Side-chain replacements in a minibinder against a Flammeovirga tetratricopeptide repeat protein

The target is a tetratricopeptide repeat protein from Flammeovirga, possibly a single domain of it, with the sequence: MKTRFIKYLCVLFIPLLFSFTSQDDTLHLHSDDKKLFYYHSEWYSCAKTGRDLLKNKKQLLHAIEWIDHSLDLDINTLNLEIKGDYYLKVGDLLSAIEQYKKALKVNSTQYCLEEDFKRIEKKLAKLNRKKE

The starting minibinder has the sequence: GIEVVEEYEEEDVLVALVRVRKDGKEAEVLFLGLEEDGKLRLPPIMYFSKNDIERMKEVAEKYEKRAKKIKYPRIKKAYRLAVKLLREVIKELQ

Co-folded model of the target and the binder:
Amino acid sequence: MKTRFIKYLCVLFIPLLFSFTSQDDTLHLHSDDKKLFYYHSEWYSCAKTGRDLLKNKKQLLHAIEWIDHSLDLDINTLNLEIKGDYYLKVGDLLSAIEQYKKALKVNSTQYCLEEDFKRIEKKLAKLNRKKE
Amino acid sequence: GIEVVEEYEEEDVLVALVRVRKDGKEAEVLFLGLEEDGKLRLPPIMYFSKNDIERMKEVAEKYEKRAKKIKYPRIKKAYRLAVKLLREVIKELQ
């Protein structure tokens, strides 16, 4: 058995494994299935990995790799927001504002949650006050 | 239950297919891992039904094409290892 680290990670995902559809098959999705598909999508796993890496300033170069890869897979509200968060971490306020605006305008109905819009609007409003 | 079906590692990149069983159901999960600052991050990137050879062939072709376009060397290597892993598993199942 060639296992080093994987066994402990899989326990956390067991309940979710049996409620999802394939990442490449969205034909039968409705609102509840959209949330399950959203959390099990390849782009989401990459975006979340990048977001977690943003917590450590020494790992920002690795964070952007995961974030950009997620965007190459699918451009949507959440991973555009995470790229905005990256720009904040590196001190580029104008680029952060640009990404948040893009996140609010992207037409990605399959991967867009109402709570994501509200969160991003709050971040954008805060940054616009700082820019004054 | 959890069983590692196959695992490949090159330097700071790890790719693994893991069989997970619960409540009489079974799935295989492909993880794509990169080591960052001594810590391994293993996001799940694809899910398969048990022994789904046709789906594995489709994903291997898709990932092979994707790897050619990826500009980040570690992520590119991870996708190449994923293709190698899937093709070996397919060969073992046939």
């Amino acid at each position: 058995m060639k296992t080093r680290f994987i066994k402990y990670l899989c326990v956390l995902f067991i309940p979710l494994l049996f409620s999802f559809t394939s990442q490449d098959d969205t034909l039968h999705l409705h609102s509840d299935d959209k949330k399950l598909f959203y959390y099990h999508s390849e782009w989401y796993s990459c975006a979340k990995t990048g977001r977690d890496l943003l917590k450590n300033k020494k790992q920002l170069l690795h964070a952007i790799e995961w974030i950009d890869h997620s965007l190459d897979l699918d451009i949507n509200t959440l991973n555009l927001e995470i790229k905005g968060d990256y720009y904040l971490k590196v001190g580029d306020l104008l680029s952060a504002i640009e990404q948040y605006k893009k996140a609010l305008k992207v037409n990605s109905t399959q991967y867009c949650l109402e709570e994501d819009f509200k969160r991003i609007e709050k971040k954008l409003a805060k940054l616009n006050r700082k820019k004054e | 239950g959890i069983e590692v079906v196959e695992e490949y590692e090159e330097e700071d990149v790890l790719v693994a297919l893991v069989r997970v069983r619960k409540d009489g159901k079974e799935a295989e999960v492909l993880f794509l891992g990169l080591e960052e600052d001594g810590k391994l991050r293993l996001p799940p990137i694809m899910y398969f039904s048990k022994n789904d050879i046709e789906r594995m062939k489709e994903v291997a072709e898709k990932y092979e094409k994707r790897a050619k376009k990826i500009k980040y060397p570690r992520i590119k290597k991870a996708y190449r290892l994923a293709v190698k892993l899937l093709r070996e598993v397919i060969k073992e199942l046939q």

All structures and binding outcomes described here are computational predictions, and none comes from an assay.

1. The binder carrying K62R is predicted to match the reference in binding the target, the reference being the best design so far, here the starting one. Neither lysine nor arginine at this site in the binder's first helix keeps a steady contact with the target. The pose shifts, but exchanging these positive side chains brings no evident benefit, and K62 stays.

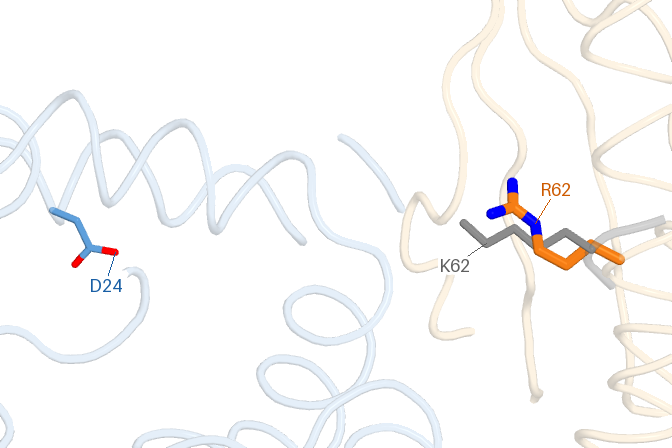
Close-up of K62R near target D24, with the old side chain in gray, the new one in orange and target residues in blue. Dashes in these pictures mark polar contacts in a single prediction; the description keeps to bonds found in a majority of the models.

2. In a word, the prediction for P43H is worse. Binder P43 lies in a loop and rests against target S45 and W66, whereas the histidine mutant cannot be placed reliably on the target. A larger, polar ring may fit poorly here, and the loop also loses proline's backbone constraint. P43 is retained.

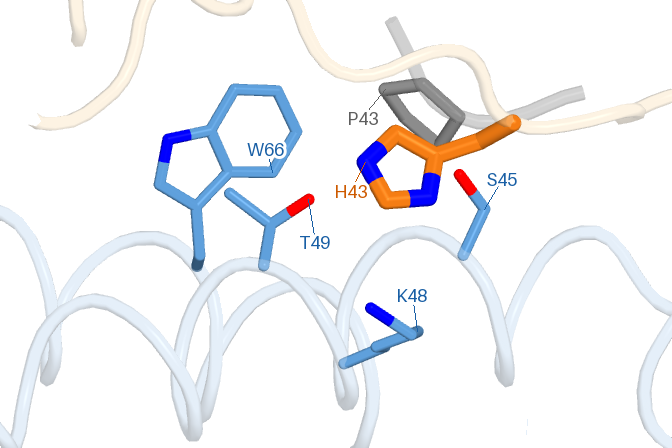
Close-up of P43H with target S45, K48, T49 and W66.

3. A16G yields a binder expected to grip the target about as firmly as the reference. Binder A16, in the second strand, has no lasting target contact, and glycine only grazes target F5. Elsewhere, binder I2, K22 and K25 pick up contacts with target F13, L17 and F20, respectively, while binder Y79 loses its hydrogen bond to target E42. These changes may offset one another, and the replacement is not kept.

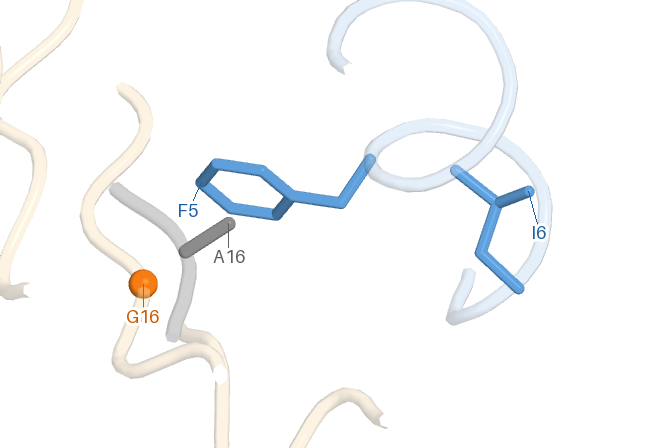
Close-up of A16G with target F5 and I6.

4. Applied to the reference, Y79R is predicted to be detrimental to binding. From the binder's second helix, Y79 hydrogen-bonds to target E42 and H69 and also lies against H69. With arginine, no dependable binding arrangement emerges. Although arginine could in principle pair with E42, the site seems to favor a rigid aromatic ring with a hydroxyl at its tip. Y79 stays.

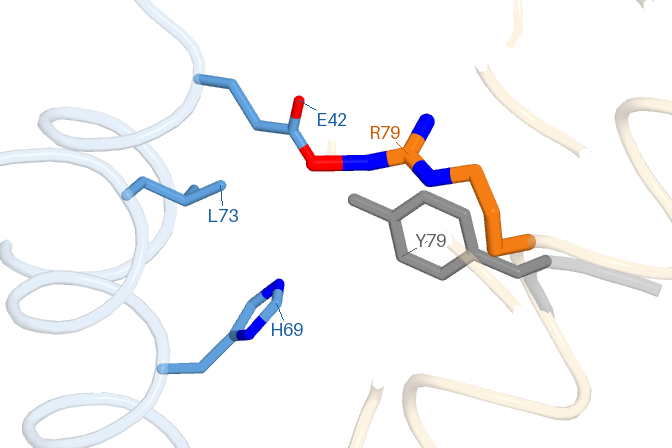
Close-up of Y79R with target E42, H69 and L73.

5. Where R74F is made, predicted affinity is roughly preserved. Binder R74, in the second helix, gives up a hydrogen bond to target H62, and the phenylalanine settles against H62 and W66. Binder Y72 and I75 gain contacts with target H69 and W66, respectively, but binder L34 and P43 leave W66, and binder Y63 loses its hydrogen bond to target E42. Contacts appear to be redistributed without net gain, and the reference is unchanged.

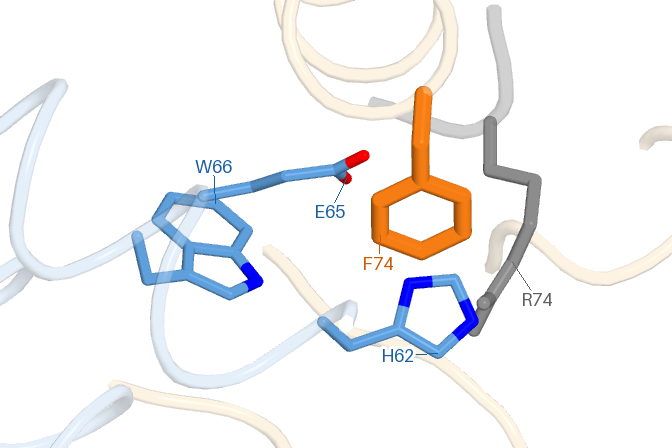
Close-up of R74F with target H62, E65 and W66.

6. R66K, when placed in the reference, shifts predicted binding far in the unfavorable direction. Binder R66, in the first helix, forms a salt bridge with target E42 and touches target L73. Lysine keeps the charge, yet the modelled complex becomes uncertain. This suggests that arginine's reach and flat, hydrogen-bonding guanidinium group matter beyond charge alone. R66 is retained.

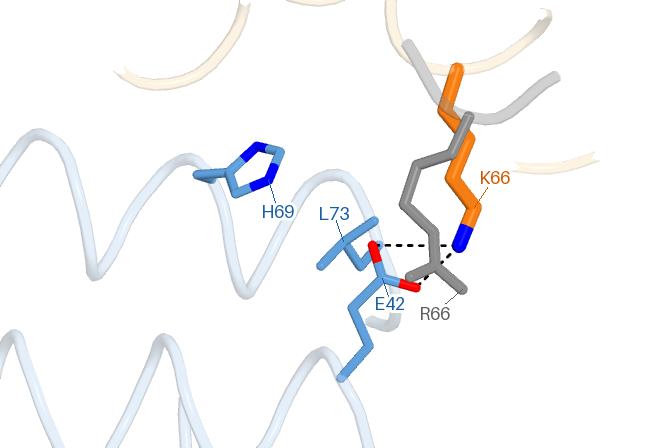
Close-up of R66K with target E42, H69 and L73.

7. The binder carrying A27K is predicted to outperform the reference. Binder A27, in the third strand, only brushes target F18, and the lysine has no consistent target contact in this mutant. The hydrogen bond from binder Y63 to target E42 also disappears, so the contacts do not explain the improvement. The A27K mutant becomes the reference.

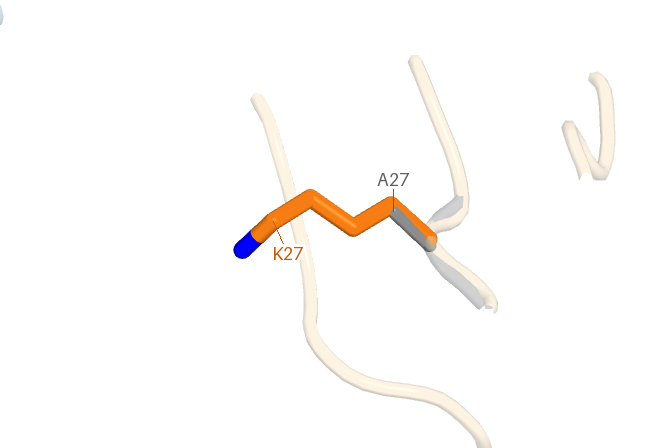
Close-up of A27K, with the old binder laid onto the new pose and no target residue near enough to be drawn.

8. Summed up in a word, the computed result of E36M is worse. In this reference, E36 of the binder's third strand touches target L53 and H62, hydrogen-bonds to H62 and W66, and makes a backbone hydrogen bond to Q59. Methionine lies against L53, H62 and W66 but makes none of those bonds. In this setting, nonpolar contact apparently fails to repay their loss, and the replacement is set aside.

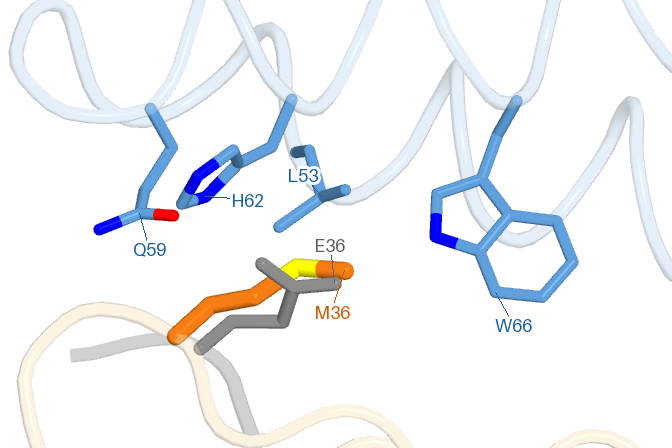
Close-up of E36M with target L53, Q59, H62 and W66.

9. L40K yields a binder predicted to grip the target far less firmly than the reference. Binder L40, in the fourth strand, sits against the ring of target Y8, and the lysine mutant has no well-defined placement. Putting a charge against this aromatic surface probably costs favorable hydration while removing a good hydrophobic fit. L40 stays.

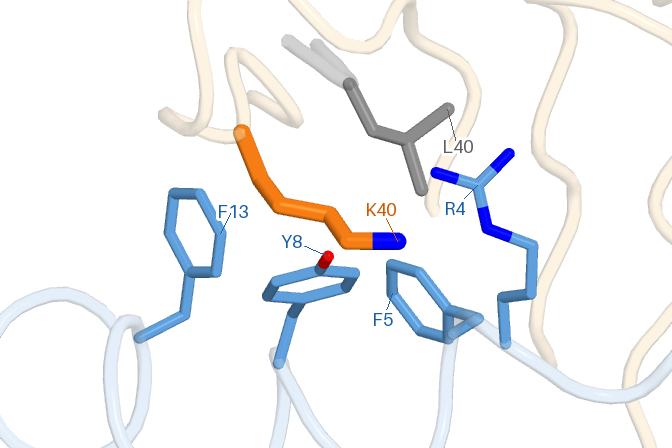
Close-up of L40K with target R4, F5, Y8 and F13.

10. Applied to the reference, R74W is predicted to be highly detrimental to binding. Binder R74 now touches target H62 and forms a salt bridge with target E65, while tryptophan leaves the docking unresolved. Phenylalanine was tolerated here in the starting design, so lost charge alone is an unlikely explanation. The larger indole may be too bulky, although the two mutants have different references. R74 is kept.

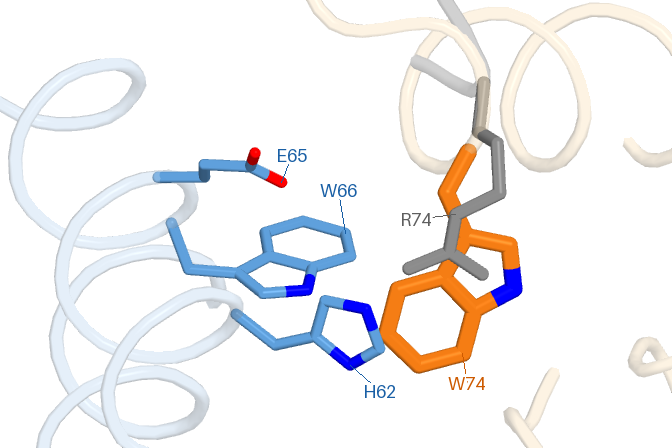
Close-up of R74W with target H62, E65 and W66.

11. Where I45F is made, predicted affinity slips. Binder I45, in the fifth strand, contacts target E42, and phenylalanine extends to target S45, C46 and W66 as well. Binder E36 also comes to rest against target Q59. However, binder P43 loses target W66, and the salt bridge from binder R74 to target E65 breaks. The ring plausibly gains its contacts by displacing more useful ones, and I45 remains.

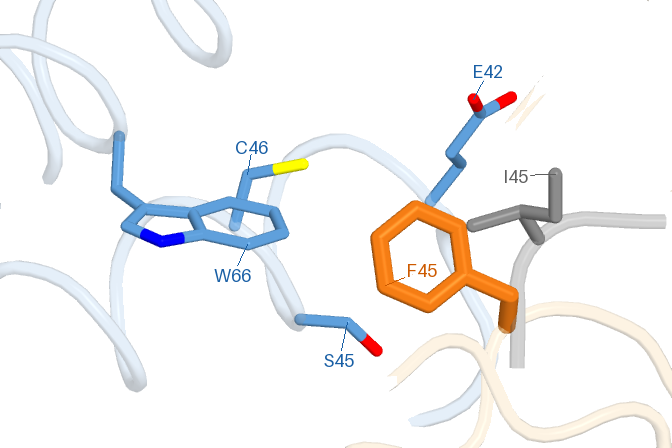
Close-up of I45F with target E42, S45, C46 and W66.

12. R41M, when placed in the reference, favorably shifts predicted binding. In the binder's fourth strand, both arginine and methionine lie against target T49 and L53. Methionine offers a similarly flexible chain without a charge, which probably suits this largely nonpolar patch better. Farther away, binder I2 gains contact with target F18, and binder K22 and K25 with target F20. The mutant, carrying A27K+R41M, becomes the reference.

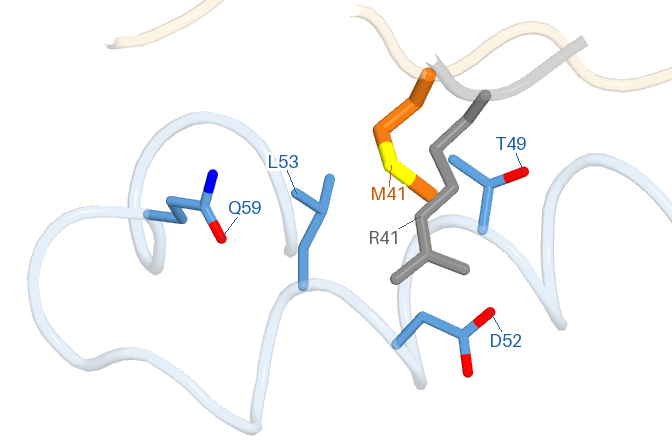
Close-up of R41M with target T49, D52, L53 and Q59.

13. The binder carrying P43A is predicted to underperform the reference by a wide margin. The binder's loop proline touches target F13, S45 and W66, of which alanine keeps only S45. Binder L14 and I75 gain contacts, but binder I2, E9 and K25 lose theirs with target F18, R4 and F20, respectively. With both histidine and alanine faring worse, proline's compact ring and fixed backbone seem particularly suited to this site. P43 stays.

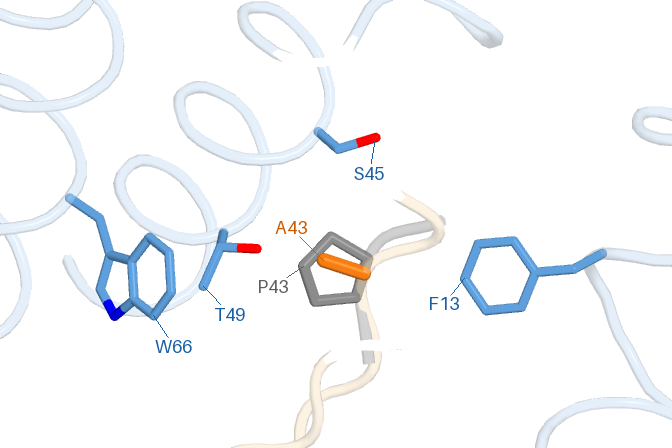
Close-up of P43A with target F13, S45, T49 and W66.

14. Put briefly, the prediction for M46Q is much worse. Either residue at this position in the binder's fifth strand only skims target E42, so local contacts do not account for the decline. Binder V4 moves from target F5 to I6, and binder L14 and V18 gain contacts, while binder I2 and K22 lose target F18 and F20, respectively. Methionine may support the binder's own fold in a way polar glutamine cannot. M46 is retained.

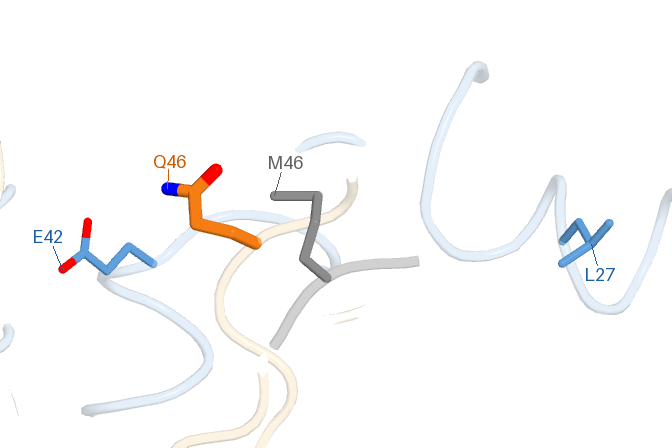
Close-up of M46Q with target L27 and E42.

15. K22E yields a binder expected to grip the target less firmly than the reference. Binder K22, in the second strand, lies along target F18 and F20, whereas glutamate hardly reaches F20. Lysine's long hydrocarbon stem and positive tip likely suit these aromatic rings better than a shorter, negative side chain. A new contact between binder I75 and target W66 does not make up the difference, and K22 stays.

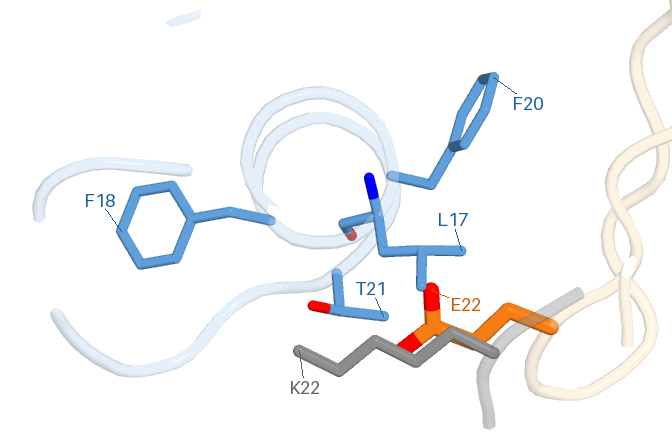
Close-up of K22E with target L17, F18, F20 and T21.

16. Applied to the reference, R66H is predicted to be detrimental to binding. The binder's histidine keeps the contact with target L73 and adds one with target H69, but the salt bridge to target E42 is gone. Together with the lysine mutant, this suggests that the position needs both arginine's charge and its shape. R66 is kept.

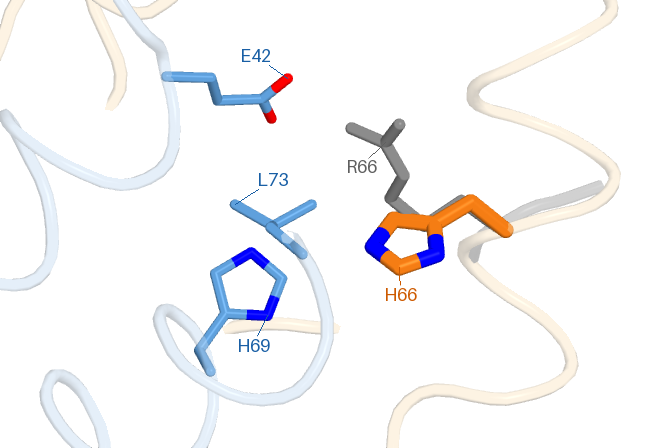
Close-up of R66H with target E42, H69 and L73.

17. Where I70T is made, predicted affinity drops steeply. Binder I70, in the loop between the helices, leans on target H69, and the smaller, more polar threonine holds no stable contact. The pose shifts: binder L14, V20 and F31 gain hydrophobic contacts, while binder I2, E9 and K22 lose target F18, R4 and F20, respectively. Isoleucine may help to set the loop and the binder's overall seating, and it remains.

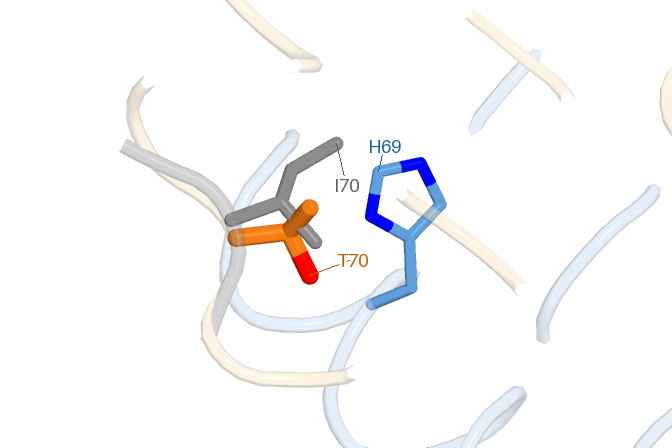
Close-up of I70T with target H69.

18. E36M, when placed in the present reference, favorably shifts predicted binding. Here binder E36 touches and hydrogen-bonds to target H62 alone, while methionine lies against target L61 and H62 and makes a backbone hydrogen bond to Q59. Binder L32, K39 and M41 gain contacts with target W66, Q59 and H62, respectively, although binder I70 leaves target H69. The only sequence difference from mutant 8 is R41M. With M41 present, the glutamate seems to have less to lose, and the two methionines may form a shared nonpolar surface around target H62. The replacement is kept.

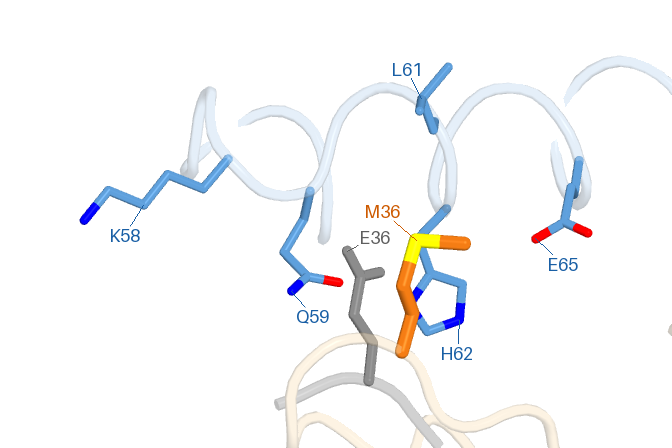
Close-up of E36M with target K58, Q59, L61, H62 and E65.

The best design overall carries A27K+E36M+R41M and is predicted to bind far better than the starting design, with a confidently modelled interface. Its sequence is: GIEVVEEYEEEDVLVALVRVRKDGKEKEVLFLGLEMDGKLMLPPIMYFSKNDIERMKEVAEKYEKRAKKIKYPRIKKAYRLAVKLLREVIKELQ

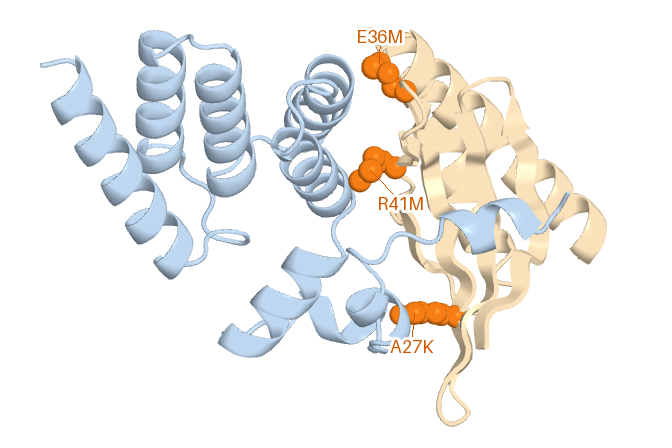
The whole final complex, with the target in pale blue, the binder in pale orange and the side chains that differ from the start as orange spheres.

The predictions favor a binder that meets the target's helical surface with both polar and nonpolar side chains. Around target E42, H69 and L73, they favor arginine at binder position 66 and tyrosine at 79, with isoleucine retained at 45 and 70. Binder R74 pairs with target E65, and phenylalanine is tolerated there in the starting design. Target T49, L53, L61, H62 and W66 are best served by methionines at binder positions 41 and 36, the latter helping only once the former is present. Beside them, binder position 43 calls for proline.

Toward the target's N terminus, the predictions favor leucine at binder position 40 against target Y8, and lysine at 22 along target F18 and F20. In the final model, binder K27 also reaches target F20 and hydrogen-bonds to the backbone of L17 and S19, contacts not evident when it is first introduced. Binder E6, E9 and E35 form salt bridges with target K2 or R4, though no mutant tests them.

The predictions argue against larger rings at binder positions 43 and 45, tryptophan at 74, a positive charge at 40 or 79, and a negative charge at 22. They also disfavor alanine at 43, polar replacements at 46 and 70, and lysine or histidine in place of R66, even though lysine preserves the charge.